Engineer: Which surface of the target does the binder cover?

Analyst: A patch of helix and neighbouring strands on an Rha family transcriptional regulator from Hyphomicrobiales. Nothing is measured in a lab: the structures and each substitution's effect are computed predictions.

Engineer: The binder is a nanobody, and both chains are numbered sequentially.

Target: MNMLISTAITMSSREIAELTGKRHPDVKRDIERMLSDLSEDVSKFAHIYLDSMNRDQTEYRLDRDLTETLLLGYSALLRLKVIRRLREMEAALAAPRPMTTAEIVLQNAQALVDFERRQSAVELRVDMIASMTSLTAKPQSTETKSEIKARINKQYGLPAWLVDEVLTSISYRPPVFAMVKNSHENALGSSFADYQIVDITKLFKRFVSECQHATATTATHPGISGRFKLLRRE

Starting nanobody: DVQLVESGGGVVQPGGSLRLSCVASGYTSAIDITGWYRQAPGKEREKVAHIFRPGRTEYADSAKGRFTISRDESKNTVYLQMNSLRPEDTAAYYCRAWEVSPDLSYWGQGTLVTVSS

Modelled complex:
């Protein structure tokens, strides 16, 4: 990236006069002589400025090449002063600017987008880990489908096929707490679902409260087709 | 010597247009810059626009977008086309010409522009 290029950078005859200590009319005459030698029209470089008495006057503005060409006739000290000033002006145009309010808002919006993207990636990784996690032993506060069927049948009279259907189809069913490996450590992909006892208790308490008895020992539920056994509770 | 004669002033309604002319005579080959200035009653003379011999133009902020300075070299004439005129454009308008080397300028006698409803 070229940090020094600016087509807007010029050095005026007034600036050259100030830096060199030469009189402005003398600098203008030097410039006119140079431009004549180069067969350049002086009016191409003429500009109007407002003097200290609030009057319009003329000056010349030269690009870098013409400024350096003019300086070849000046002493080394004067050349150095003008060249240093020119480099300062070029560096100032390349300097970073403070951010506007709009630029700050844009930067913050991009940072938020980046954060949301990273959060989504983390959520995906957590989901993958949860789906792949297996335990070598069942936690104490959980139960398997077989245990659920036995407990729920004892408590409510609900048959095993209904317990399966509730765990599969009912909209408020709890998630599987863990997948527990079978006793064979070499059985690839072999595991069974393990549920928290409190989730299952809550599930079937609600399911039974939504049931309507058809007879003293059978009932229906809007989410399940057909009739099934349900014992009355007191 | 260089002499400048302005014309084209007059009375116009707000929103109207006028074209001012500045005809130069004498040693016109020395003229490098021609400009228009104006002076409203009770105010100081102010820049309106300049045209330089190569064709470059400059405008005061009050004139940008409404006024256009141009030159017809065959007639030694510089024009100021003034569009969308406002009451605050009411002023005497003066033509000014410069020789950049040896830095001499000349004024015309002025032409009056009145914008009134």
């Amino acid at each position: 990236m070229n940090m020094l290029i600016s087509t807007a950078i010029t050095m005026s005859s007034r600036e050259i006069a100030e830096l060199t200590g030469k009189r402005h009319p003398d600098v203008k005459r030097d410039i006119e002589r140079m431009l004549s030698d180069l067969s350049e029209d002086v009016s191409k470089f003429a500009h109007i400025y407002l003097d200290s008495m609030n009057r319009d006057q003329t000056e010349y503005r030269l690009d870098r090449d013409l400024t350096e060409t003019l300086l070849l006739g000046y002493s080394a000290l004067l050349r150095l002063k003008v060249i240093r000033r020119l480099r300062e002006m070029e560096a100032a145009l390349a300097a970073p600017r403070p951010m506007t309010t709009a630029e700050i808002v844009l930067q913050n919006a991009q940072a938020l987008v980046d954060f949301e993207r990273r959060q989504s990636a983390v959520e995906l990784r957590v989901d993958m880990i949860a789906s792949m996690t297996s335990l070598t032993a069942k936690p104490q506060s959980t139960e398997t489908k077989s245990e659920i069927k036995a407990r729920i049948n004892k408590q409510y009279g609900l048959p095993a096929w209904l317990v399966d259907e509730v765990l599969t189809s009912i909209s408020y069913r709890p998630p599987v707490f863990a997948m527990v490996k079978n006793s064979h450590e070499n059985a690839l992909g072999s595991s069974f679902a393990d549920y928290q006892i409190v989730d299952i208790t809550k599930l079937f308490k609600r399911f039974v409260s939504e049931c309507q008895h058809a007879t003293a020992t059978t009932a229906t539920h809007p989410g399940i087709s057909g009739r099934f056994k349900l014992l009355r509770r007191e | 010597d260089v002499q400048l004669v302005e014309s084209g002033g007059g009375v116009v309604q707000p929103g109207g247009s006028l074209r001012l002319s500045c005809v130069a005579s004498g040693y016109t080959s020395a003229i490098d810059i021609t400009g228009w200035y104006r002076q409203a009653p009770g105010k100081e003379r102010e820049k309106v626009a300049h045209i330089f011999r190569p064709g470059r133009t400059e405008y005061a902020d009050s004139a940008k977008g409404r006024f256009t300075i141009s030159r017809d070299e065959s007639k030694n004439t510089v024009y100021l086309q003034m569009n969308s005129l406002r009451p605050e454009d009411t002023a005497a308008y003066y033509c000014r010409a410069w020789e950049v080397s040896p830095d001499l300028s000349y004024w015309g006698q002025g032409t009056l522009v009145t914008v009134s409803s």

How do they meet?

Analyst: The binder's CDR2 lies along target residues D41 to I48, while CDR3 reaches target K28, E32, D56, T58 and Y60. CDR1 and the framework add contacts. Each mutant is built on, and compared with, the template, meaning the best design so far.

Engineer: Do R53->F and R56->K in CDR2, with R96->G in CDR3, compromise binding?

Analyst: Yes, predicted binding is far worse, and no reliable complex emerges. In the template, binder R53 forms a salt bridge with target D41, binder R56 hydrogen-bonds to target A46's backbone, and binder R96 grazes target D56. Phenylalanine cannot replace that salt bridge, though any of the substitutions could contribute.

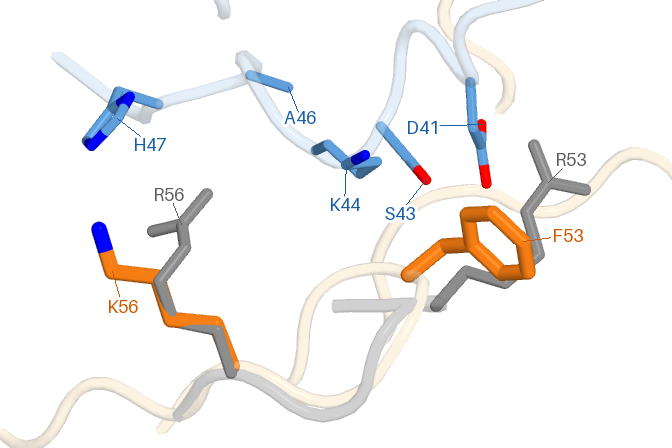
R56->K and R53->F overlaid on the template's pose near target D41 and A46, with old side chains gray, new ones orange and target residues blue. These views use one predicted model apiece and draw its polar contacts as dashes; the text goes by what most predictions agree on, which may be fewer bonds.

Engineer: Would P54->D in CDR2 and P102->G in CDR3 disrupt binding?

Analyst: No, they are predicted to enhance it, and this becomes the template. Binder P54 rests against target S43 and K44, whereas aspartate only brushes K44. The glycine gains a faint touch on target E32, although binder S101 loses its hydrogen bond there. Binder R56 adds a bond to target S43's backbone, and binder F52 and V100 gain packing. Removing prolines may let the loops settle differently.

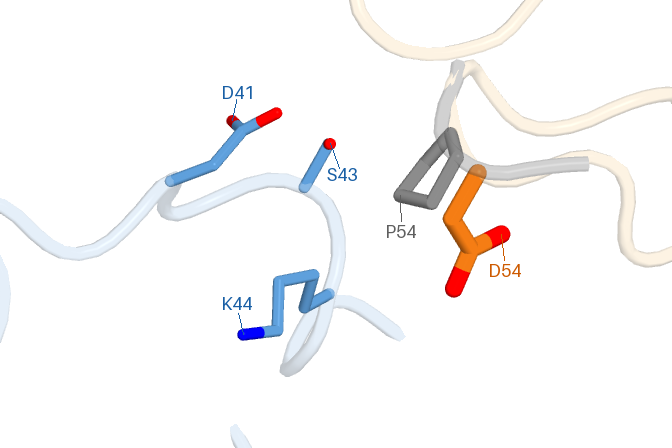
P54->D beside target D41, S43 and K44.

Engineer: True or false: with D32->I in CDR1 and D54->E, the mutant binds less tightly than the template.

Analyst: False; it is predicted to bind more tightly, so both carry forward. Isoleucine keeps the packing on target S43 while removing a negative charge near target D41, plausibly easing repulsion. The longer glutamate packs against target K44 and gains a backbone hydrogen bond to S43. Their contributions cannot be separated.

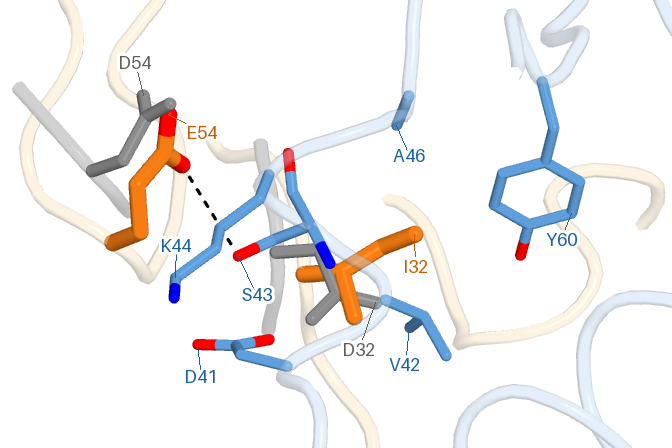
D32->I and D54->E near target D41, S43 and K44.

Engineer: True or false: R53->W, R56->K and CDR3's S101->Y together would outperform the template.

Analyst: False, the mutant is expected to underperform badly, with no dependable pose. Binder S101 only skims target E32, but the arginines hold target D41 and A46's backbone. Tryptophan has no charge, and lysine offers fewer hydrogen-bond donors than arginine, so CDR2 may lose its hold.

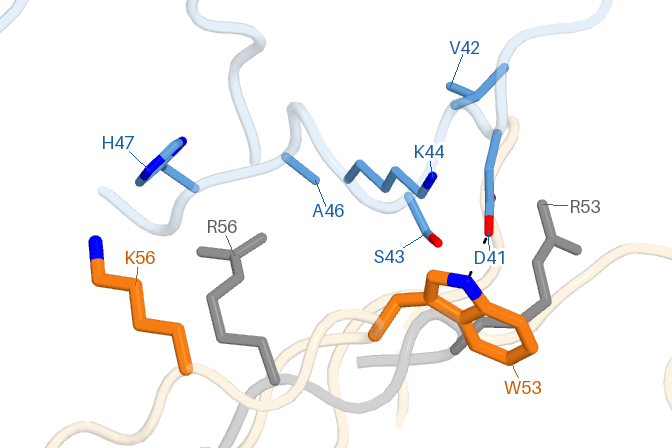
R53->W and R56->K near target D41 and A46.

Engineer: Do T28->V in CDR1 and G102->P compromise binding?

Analyst: Yes, predicted binding falls. Binder position 28 has no stable contact either way, and proline loses glycine's faint touches on target K28 and T58. Binder V100 trades target E32 for K28, T58 and Y60. These contacts don't explain the decline.

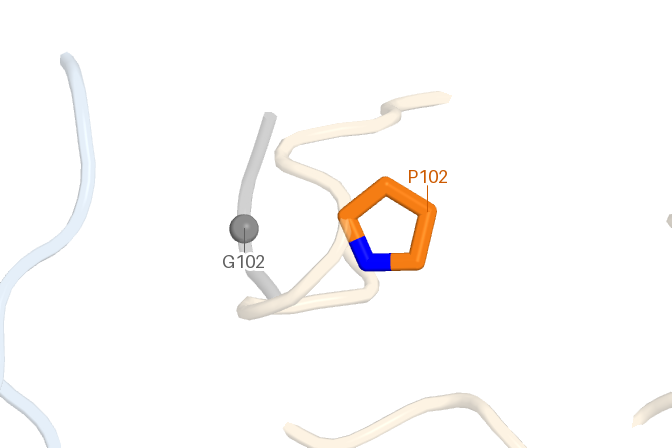
G102->P with the old binder overlaid on the new pose and no target residue close enough to draw.

Engineer: Would W98->F in CDR3, with G102->P, disrupt binding?

Analyst: No, binding looks undisturbed in the prediction, and the template stays. The smaller ring keeps target D56 and T58 and exchanges Q57 for I48. Proline again sits clear of the target, while binder D103 gains a hydrogen bond to target T58.

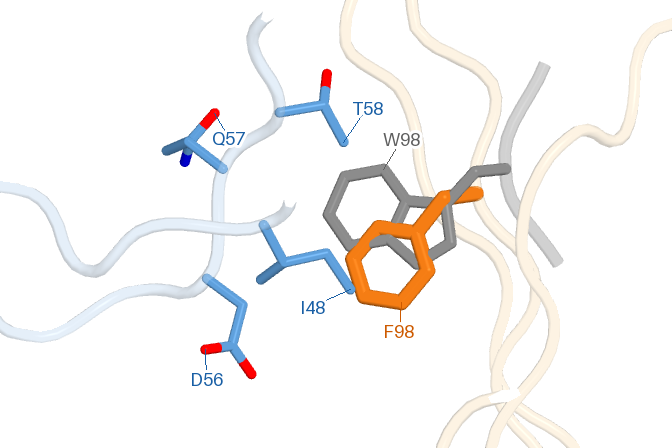
W98->F among target I48, D56, Q57 and T58.

Engineer: True or false: the mutant with F52->K and R53->L in CDR2 binds less tightly.

Analyst: True, far less tightly by prediction, and no convincing complex forms. Binder F52's contact with target A46 is nonpolar, probably a poor setting for lysine, and leucine cannot pair with target D41. Moving the positive charge one position along apparently doesn't compensate.

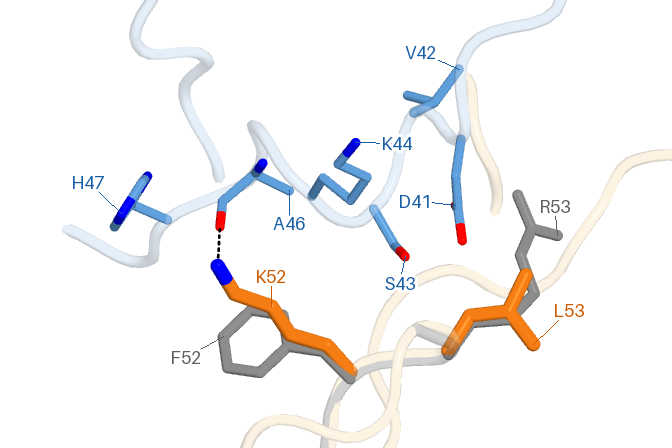
F52->K and R53->L near target D41 and A46.

Engineer: True or false: W98->F, S101->V and G102->P would outperform the template.

Analyst: True, the mutant is predicted to outperform it and becomes the template. Phenylalanine and proline behave as before. Where serine hardly reaches target E32, valine packs against K28, R29 and E32, and binder V100 gains a backbone hydrogen bond to target K28. Since the other two substitutions alone give a tie, S101->V makes the difference here, probably by covering the aliphatic stems of those charged helix residues.

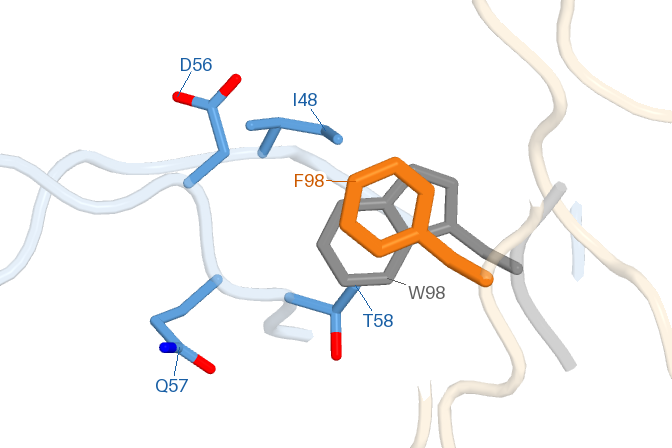
W98->F beside target I48, D56 and T58.

Engineer: Do I32->F in CDR1, with R96->Q and F98->Y in CDR3, compromise binding?

Analyst: Yes, severely in the prediction, leaving no trustworthy pose. In the template, binder I32 lies against target S43, binder R96 grazes target D56, and binder F98 packs on target I48, D56 and T58. Added bulk, lost charge or a buried hydroxyl could each be responsible.

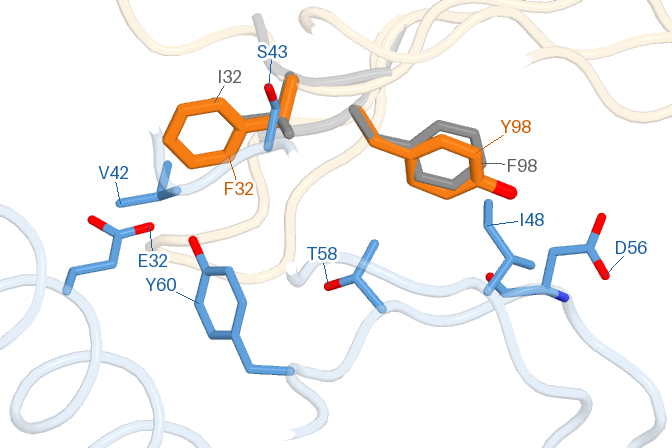
F98->Y and I32->F overlaid on the template's pose near target S43, I48 and T58.

Engineer: Would R96->K and E99->Y in CDR3 disrupt binding?

Analyst: No, predicted binding is about level, so the template stands. Before and after, binder position 96 just brushes target D56, and 99 just brushes target T58. Both seem peripheral, and lysine preserves the positive charge.

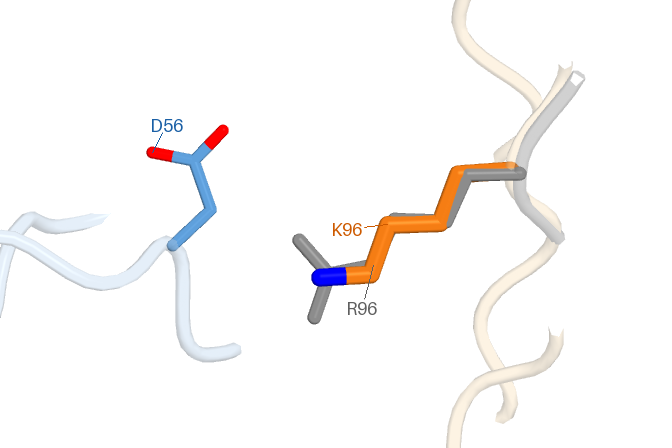
R96->K beside target D56.

Engineer: True or false: the mutant with R53->S and R56->P binds less tightly.

Analyst: True, predicted binding is much weaker, without a credible pose. Binder R53 pairs with target D41, and binder R56 now hydrogen-bonds to the backbone of target S43, K44 and A46. Serine is short and uncharged, and proline donates no hydrogen bonds, so both anchors are presumably lost.

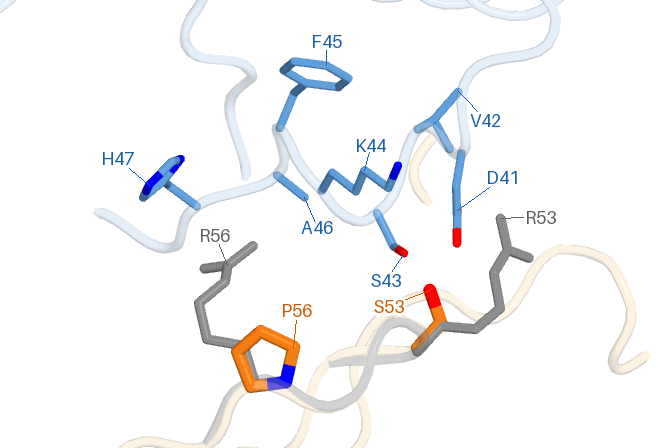
R56->P and R53->S overlaid on the template's pose along target D41 to H47.

Engineer: True or false: E54->D and V101->I would outperform the template.

Analyst: False, the pair is expected to underperform. Aspartate still packs on target S43 and K44 but loses the backbone hydrogen bond to S43. Isoleucine meets the same target residues as valine, K28, R29 and E32. The missing bond is a plausible cause, though extra bulk against the helix could also matter.

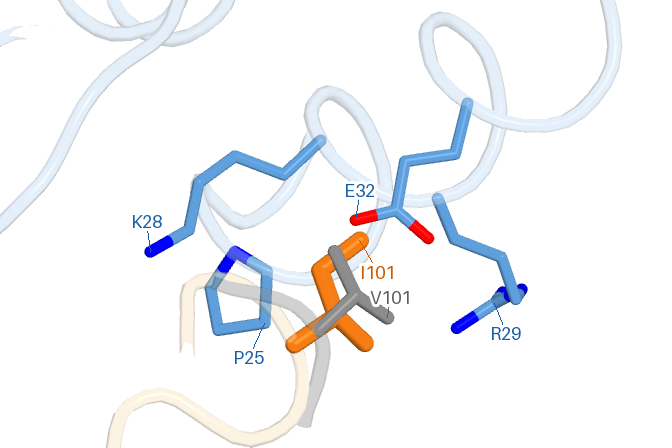
V101->I against target K28, R29 and E32.

Engineer: Do R53->Y, E54->R and V101->L compromise binding?

Analyst: Yes, predicted binding drops sharply, and no pose is reliable. Tyrosine gives up the salt bridge to target D41, arginine puts a positive charge where glutamate meets target K44, and leucine reshapes the contact with target K28, R29 and E32. None is isolated.

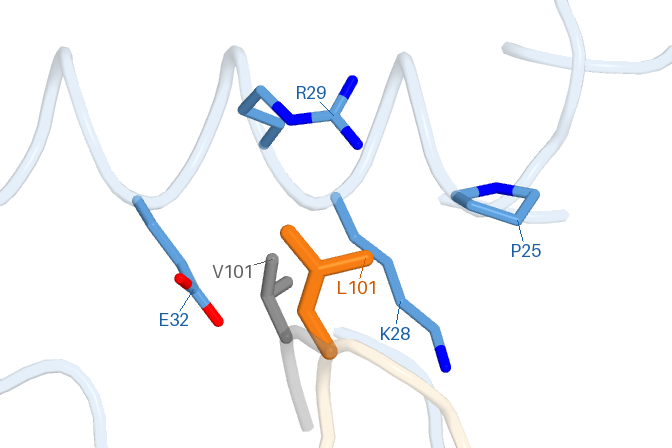
V101->L beside target K28, R29 and E32.

Engineer: Would F52->V disrupt binding?

Analyst: No, it enhances predicted binding and is kept. Phenylalanine rests on target A46, whereas valine rests on S43. Binder I33 gains packing on target A46 and H47, and the binder's framework K47 forms a salt bridge with target D56. The smaller side chain may let the surfaces sit closer.

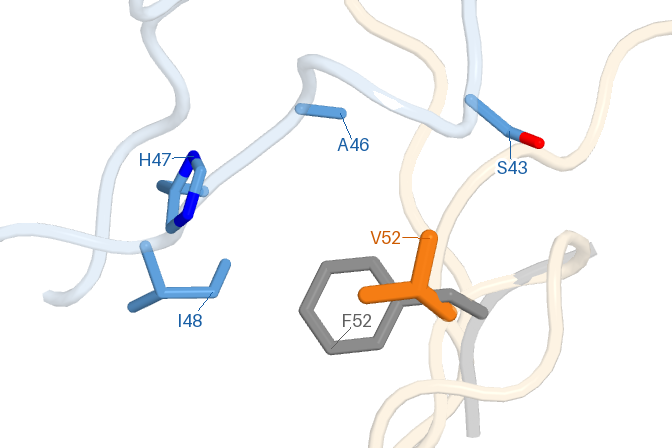
F52->V near target S43, A46, H47 and I48.

Engineer: Which design is best overall?

Analyst: That one. Its modelled interface is confident and its predicted binding far better than the start's. It carries D32->I, F52->V, P54->E, W98->F and S101->V, with position 102 back to proline.

Final nanobody: DVQLVESGGGVVQPGGSLRLSCVASGYTSAIIITGWYRQAPGKEREKVAHIVREGRTEYADSAKGRFTISRDESKNTVYLQMNSLRPEDTAAYYCRAFEVVPDLSYWGQGTLVTVSS

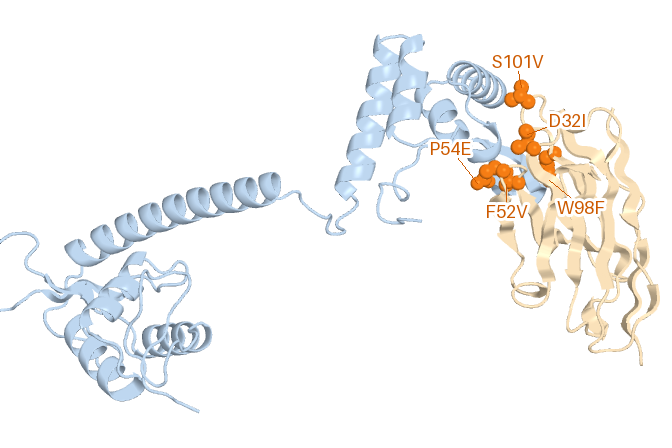
The final complex, with the target pale blue, the binder pale orange and side chains that differ from the start as orange spheres.

Engineer: What does this target want from a binder?

Analyst: In CDR2, the predictions favor arginine at 53 for target D41, arginine at 56 for the backbone of target K44 and A46, and glutamate at 54 against target S43 and K44. They favor compact hydrophobic side chains at binder 32, 52 and 101, with the clearest evidence for valine at 52 and 101. An aromatic ring at binder 98 covers target D56 and T58.

Unvaried binder residues complete the modelled interface: I33 and H50 on target I48, Y37 and K47 on target D56, and V100 and D103 on target K28.

The predictions argue against replacing either CDR2 arginine: every such mutant fares far worse, although each carries other substitutions too. More tentatively, they discourage negative charge at binder 32, positive charge at 52 or 54, and larger side chains at 32 and 101.